Q: What is the starting design, and how does it sit on its target?

The target, a DUF4174 domain-containing protein from Cytophagales: MEIPAPPLLDQYQWKNRLLLLYAPDEEDESYRNQSRELQKQERGLQQRDLLTFHIFGDKIVLPDGKILGQTDARDLRQHYVIPPKETAILLIGKDGGEKLRSRDLLTTERLFQTIDAMPMRRQEMREQE

The binder, a nanobody: QVQLVESGGGLVQTGDSLRLSCAASGRPLSNYFLGWFRQAPGKERELVAAIGRSGEETYYADFAKGRFTISRDNAKNMLYLRMSSLKPEDTAVYYCAALFLYLDIYYAENYSYWGQGTQVTVSS

Structure prediction before any mutation:
Amino acid sequence: MEIPAPPLLDQYQWKNRLLLLYAPDEEDESYRNQSRELQKQERGLQQRDLLTFHIFGDKIVLPDGKILGQTDARDLRQHYVIPPKETAILLIGKDGGEKLRSRDLLTTERLFQTIDAMPMRRQEMREQE
Amino acid sequence: QVQLVESGGGLVQTGDSLRLSCAASGRPLSNYFLGWFRQAPGKERELVAAIGRSGEETYYADFAKGRFTISRDNAKNMLYLRMSSLKPEDTAVYYCAALFLYLDIYYAENYSYWGQGTQVTVSS
Repeated sequence: MEIPAPPLLDQYQWKNRLLLLYAPDEEDESYRNQSRELQKQERGLQQRDLLTFHIFGDKIVLPDGKILGQTDARDLRQHYVIPPKETAILLIGKDGGEKLRSRDLLTTERLFQTIDAMPMRRQEMREQE
Repeated sequence: QVQLVESGGGLVQTGDSLRLSCAASGRPLSNYFLGWFRQAPGKERELVAAIGRSGEETYYADFAKGRFTISRDNAKNMLYLRMSSLKPEDTAVYYCAALFLYLDIYYAENYSYWGQGTQVTVSS
């Protein structure tokens, strides 16, 4: 049984897939490389309703740019069991469940293949055709 | 692809105010974090101000705090920079730029789309 998403993420359930980008700070090279790769796939991210959250030791940057403080960042890290100094990438499905977790760079190709294989995503593609 | 066009630059005197505009076409600006950068002769391009997608979160370089105001109007697909109390050291080409996903907004290299720039010259 998957653990439900924390309250902060409830508003996105059944609307968006979430990519949680964890890093110790904004200077982390793995985080920066991952984010740069995602920048290149603007349309692909939008087509899959994928939003990014940027979670650092001292703050969260929400998809629209709003910033939440250290308490929210700590709570979100504790919920998903991510230490504050660890760089990690988590994919949360529209059902609010964790679908993938990686400490290494996740290529956008692998990310999209993972999403496109999910039953809900396959149904979305059929309904839009 | 986004096309960005700055306007509103010109020659002004120390102490004057000036409003820069950036018009976008191709895609809605609401999809992007936006920034104003400037480049003086012989210097590197530097952030002046940046703004989040909704217009609520703003970021300013130290030299801009208290004098410059960034804003956006997503319905009109426009970005603005109101500059007041202008000084000769504000003389530069000013660029608008767009960034799809959050990254360190202070680094020009992170921005994907750029305008051609508009010259601001402040005489003493």

A: The structures and outcomes here are all predictions, untested by experiment. Numbering is sequential along each chain. The binder's CDR3 loop lays Phe100, Leu101 and Leu103 along a helical stretch of the target, while Tyr102 reaches the neighbouring strands. CDR1 meets target Glu42, and CDR2 lies against the turn around target Asp64.

Q: Does changing binder Gly52 to Asn, Leu103 to Arg and Tyr107 to Arg reduce its hold on the target?

A: Yes, the predicted hold is far weaker, with no reliable pose. Leu103 rests against target Tyr31, Ser35 and Arg36, where another positive charge may be repelled. The starting design remains the template, the best so far, on which each round builds.

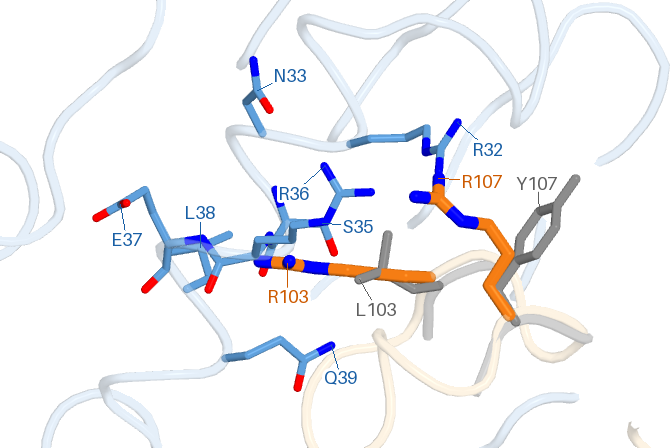
Leu103 to Arg and Tyr107 to Arg on the template's pose, with old side chains gray, new ones orange, and target residues including Arg32 and Arg36 blue. Throughout, dashed lines are the polar contacts of just the one model drawn; the text goes by what most predictions agree on, which may be fewer bonds.

Q: Do Arg27 to Tyr, Glu57 to Asp and Tyr102 to Asn reduce affinity?

A: Yes, predicted affinity falls sharply, and the binder's placement is uncertain. The changes remove the charge that pairs with target Glu42 and the ring lying against target His54, Phe56 and Val61. Either could matter.

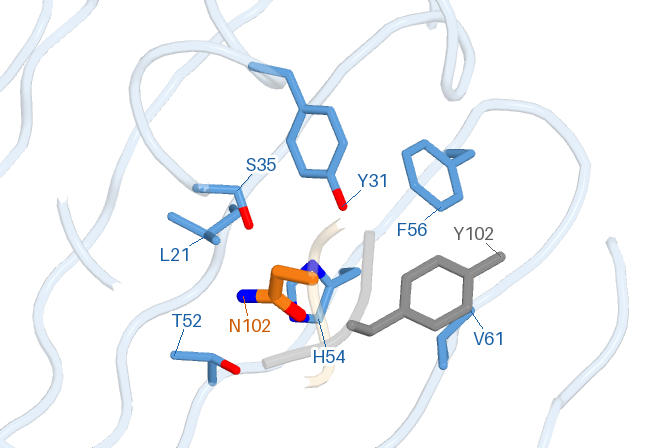
Tyr102 to Asn on the template's pose, near target His54, Phe56 and Val61.

Q: How do Phe33 to Tyr, Phe100 to Leu and Leu103 to Pro change affinity?

A: They are predicted to lower it greatly. No dependable pose shows why, though proline may distort the CDR3 backbone, which hydrogen-bonds to target Gln39.

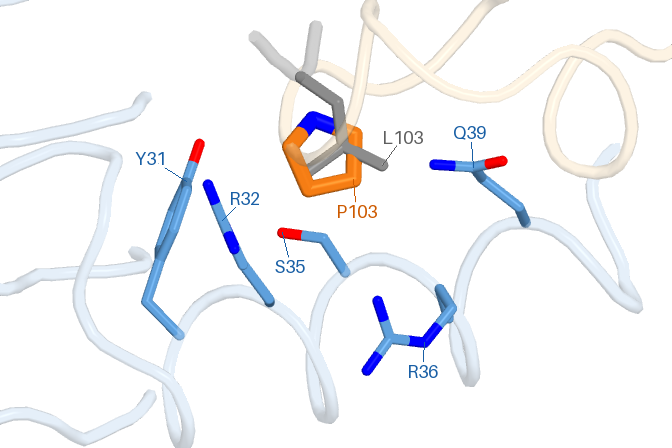
Leu103 to Pro, near target Tyr31, Ser35 and Gln39.

Q: Do Glu57 to Tyr, Tyr59 to Arg and Phe100 to Asn loosen the hold?

A: Yes, the modelled hold is much looser, without a clear pose. Phe100 covers target Glu42, Leu45 and Gln46, and small, polar asparagine probably replaces it poorly.

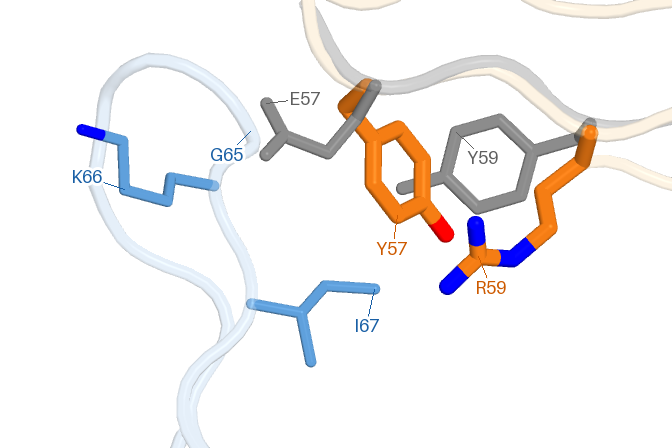
Glu57 to Tyr and Tyr59 to Arg on the template's pose, near target Gly65, Lys66 and Ile67.

Q: Is affinity reduced by Phe33 to Leu, Glu56 to Leu and Tyr107 to Asn?

A: Yes, computed affinity drops steeply. Phe33 lies against target Asp64 and Gly65, whereas the smaller leucine only grazes Gly65. CDR3 also loses packing against target Leu45 and Arg36, suggesting the disturbance spreads.

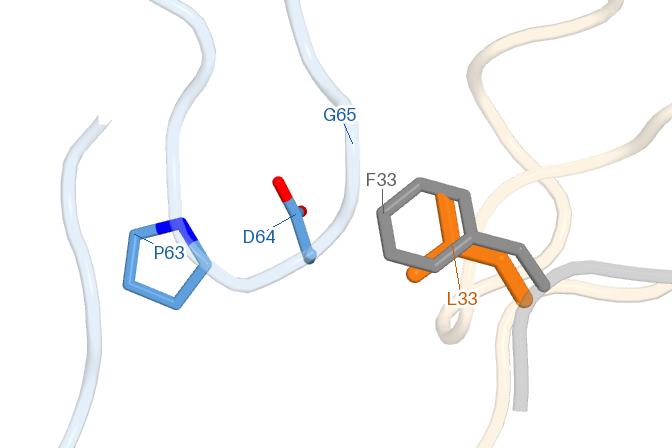
Phe33 to Leu, near target Pro63, Asp64 and Gly65.

Q: What do Leu99 to Phe, Leu103 to Ile and Asn110 to Ser do to affinity?

A: They are expected to lower it greatly, and the binder cannot be placed reliably. Isoleucine's branching near the backbone or phenylalanine's bulk might reshape CDR3.

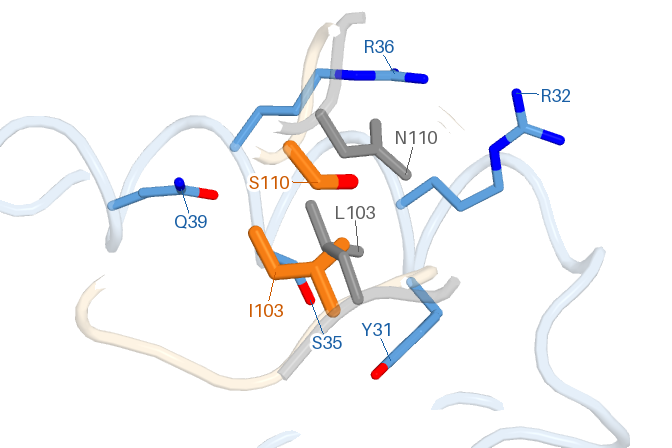
Leu103 to Ile and Asn110 to Ser, near target Tyr31, Ser35 and Arg36.

Q: Do Arg27 to Lys, Phe33 to Leu and Leu103 to Tyr weaken the hold?

A: Yes, the predicted hold is far weaker, and the new contacts are uncertain. Tyrosine may be too large for leucine's place on the target helix, though Phe33 to Leu is again a suspect.

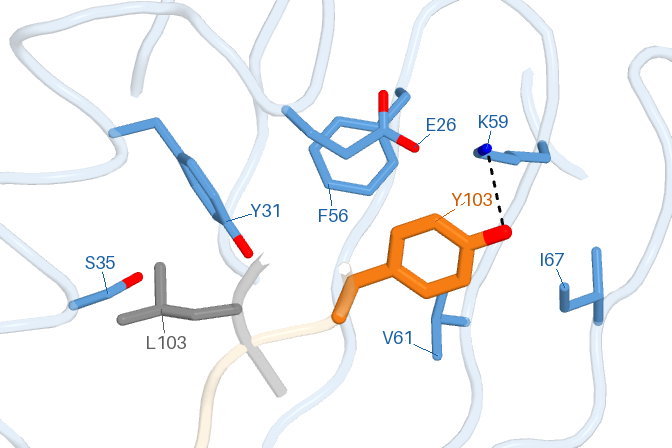
Leu103 to Tyr, near target Glu26, Tyr31 and Phe56.

Q: Do Gly52 to Ser, Leu99 to Met and Tyr107 to Arg reduce affinity?

A: No, predicted affinity increases, and this becomes the template. Gly52 only brushes target Asp64, but Ser52 settles against target Gly65, and binder Ser54 gains packing and a backbone hydrogen bond with Asp64. That closer fit may outweigh the contacts lost between binder Glu57 and target Gly65, and binder Tyr59 and target Ile67. Met99, like leucine, only skims target Gln39, while Arg107 brings a like charge near target Arg32. No change can be credited alone.

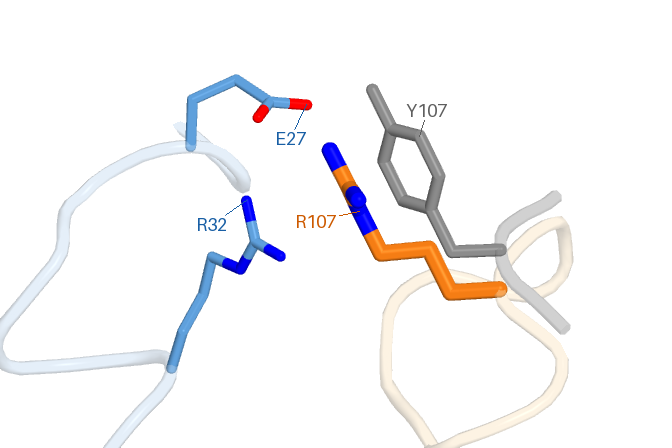
Tyr107 to Arg, near target Glu27 and Arg32.

Q: How do Arg53 to Lys, Leu101 to Val and Leu103 to Arg affect affinity?

A: They lower computed affinity greatly, leaving no trustworthy pose. As in the first round, arginine at 103 may suit the target's arginine-bearing helix poorly.

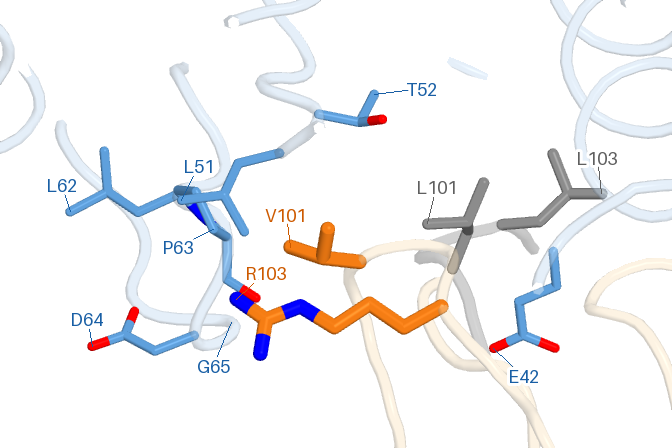
Leu101 to Val and Leu103 to Arg, with target Glu42, Thr52 and Asp64.

Q: Is the hold reduced by Arg53 to Lys, Ser54 to Thr and Leu103 to Arg?

A: Yes, the modelled hold is greatly reduced, and the pose is unclear. Besides replacing Leu103, this alters binder residues whose backbones hydrogen-bond to target Asp64, possibly upsetting that pairing.

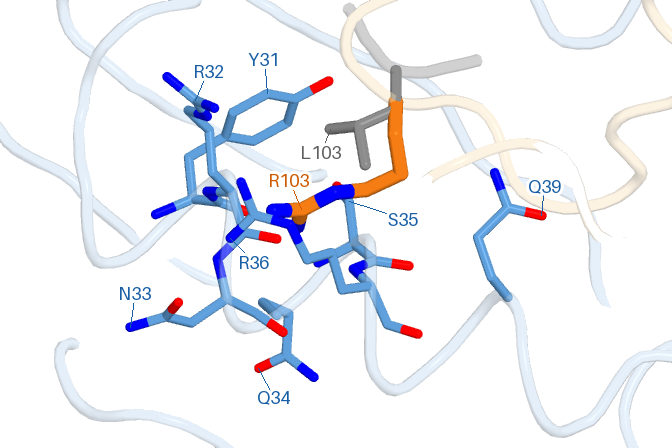
Leu103 to Arg on the template's pose, near target Arg32, Ser35 and Arg36.

Q: Do Arg27 to Asn, Ser54 to Lys and Tyr102 to Ile lower affinity?

A: Yes, predicted affinity decreases sharply. Neutral Asn27 cannot keep the salt bridge to target Glu42. Ile102 gains a backbone hydrogen bond to target His54, but loses tyrosine's hydrogen bond to target Glu26 and its packing against His54 and Phe56. Binder Arg53 and Lys54 still hydrogen-bond to target Asp64 but no longer nestle against it.

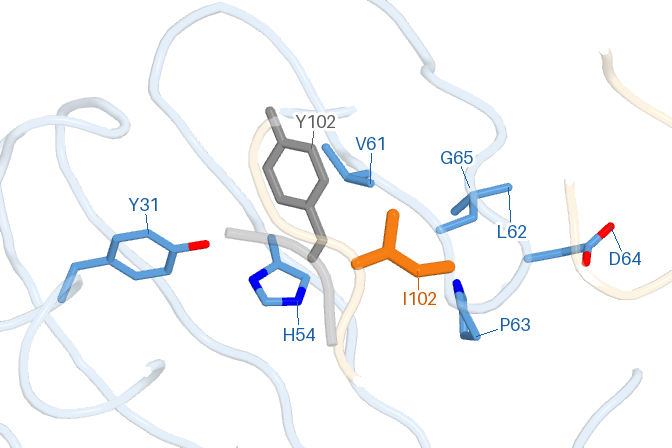
Tyr102 to Ile, near target His54, Val61 and Asp64.

Q: How does affinity respond to Leu101 to Asn, Tyr102 to Phe and Leu103 to Glu?

A: It is expected to fall a long way, with no convincing pose. Polar side chains replace the leucines on the target helix, and the hydroxyl that can bond to target Glu26 disappears. Both losses may contribute.

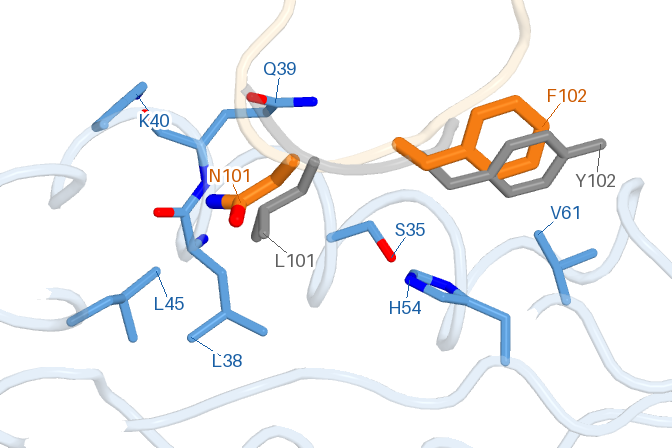
Tyr102 to Phe and Leu101 to Asn on the template's pose, near target Leu38, Leu45 and His54.

Q: Do Arg53 to Tyr, Phe100 to Tyr and Leu103 to Met loosen the hold?

A: Yes, the computed hold is far looser. The CDR3 changes are chemically mild, and without a reliable pose the contacts offer no explanation.

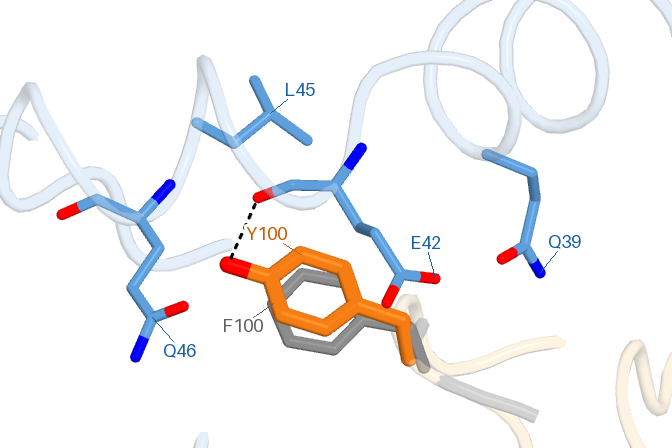
Phe100 to Tyr, near target Glu42, Leu45 and Gln46.

Q: Do Glu56 to Trp, Arg107 to Gln and Tyr113 to Lys reduce affinity?

A: Yes, predicted affinity decreases. None of the new residues keeps a consistent contact with the target. Losing Tyr113's hydrogen bond to target Glu42 may cost more than removing the like charge near target Arg32 gains.

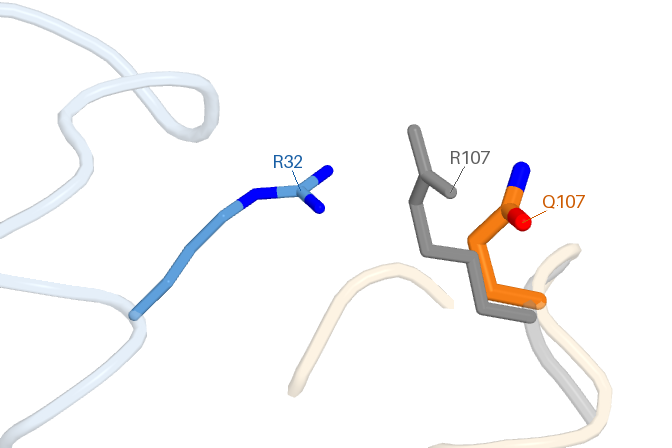
Arg107 to Gln, with target Arg32.

Q: How do Asn31 to Leu, Glu56 to Ser and Leu101 to Val change affinity?

A: They are predicted to raise it, so all three enter the template. Leu31 rests against target Gln46, which asparagine hardly reaches, while Ser56 stays peripheral. The shorter Val101 gives up target Leu45 and Thr52, keeps Leu38 and Gln39, and adds Ser35. Binder Asn110 gains a backbone hydrogen bond to target Gln39, although Tyr102 leaves target Phe56. CDR3 may sit more snugly on the helix, but the separate effects are unknown. Valine's presence here suggests that its earlier setback owes more to its companions, Lys53 and Arg103.

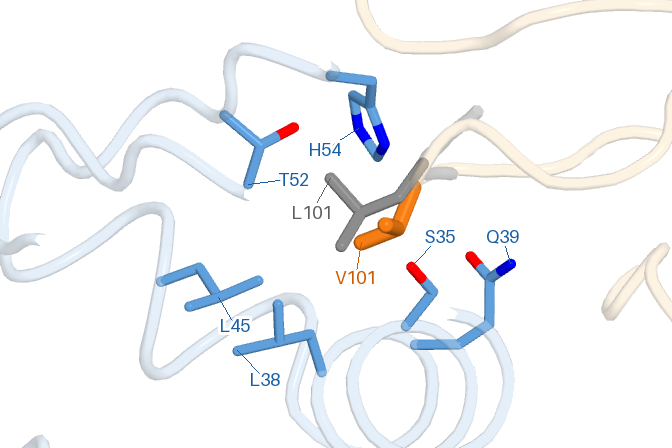
Leu101 to Val, near target Ser35, Leu38 and Gln39.

Q: Do Arg53 to Lys, Met99 to Val and Leu103 to Arg weaken the hold?

A: Yes, the predicted hold is much weaker, with no settled pose. The template's Leu103 touches target Tyr31, Arg32 and Ser35, so charge repulsion is plausible. Rounds with uncharged replacements fare badly too, so shape may also matter.

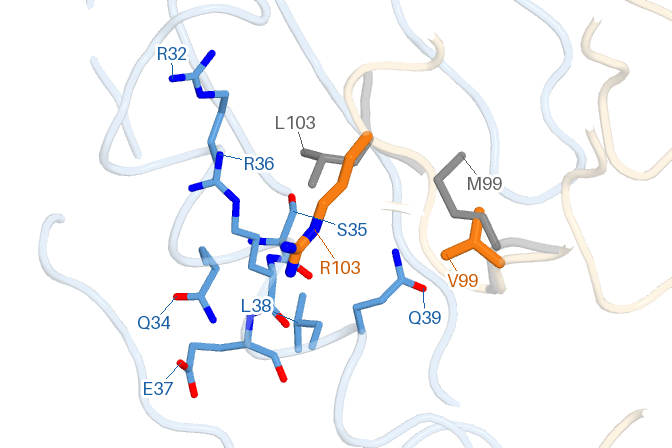
Leu103 to Arg and Met99 to Val on the template's pose, near target Arg32, Arg36 and Gln39.

Q: Which design comes out best?

A: The one carrying Asn31 to Leu, Gly52 to Ser, Glu56 to Ser, Leu99 to Met, Leu101 to Val and Tyr107 to Arg. It is predicted to bind far better than the start, with a confidently modelled interface.

Its sequence: QVQLVESGGGLVQTGDSLRLSCAASGRPLSLYFLGWFRQAPGKERELVAAISRSGSETYYADFAKGRFTISRDNAKNMLYLRMSSLKPEDTAVYYCAAMFVYLDIYRAENYSYWGQGTQVTVSS

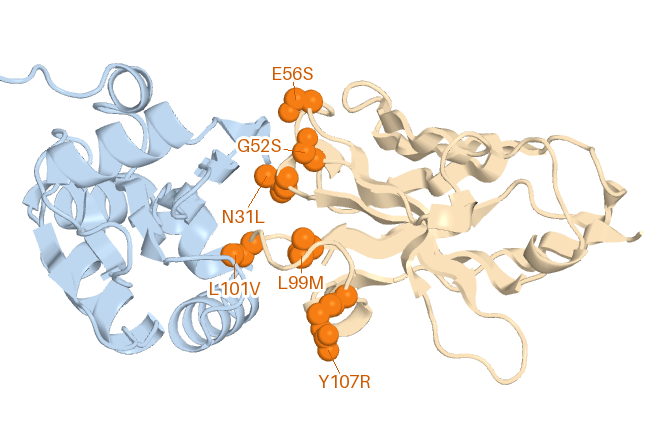
The final complex, target pale blue and binder pale orange, with side chains that differ from the start as orange spheres.

Q: What does this target want from a binder?

A: The predictions favor a largely hydrophobic CDR3 against the helix and strands: aromatic Phe100, a compact aliphatic residue at 101, Tyr102 with its ring and hydroxyl, and leucine at 103. They favor binder Arg27, Tyr32 and Tyr113 as polar partners for target Glu42, and Leu31 against target Gln46. At the target's Asp64 turn, they favor binder Phe33 and small serines flanking Arg53.

They disfavor designs that put polar residues at binder positions 100 or 101, replace Tyr102 or Arg53, or strip target Glu42 of a partner. Every round replacing Leu103 fares far worse, making it the clearest residue to preserve, although it is never changed alone.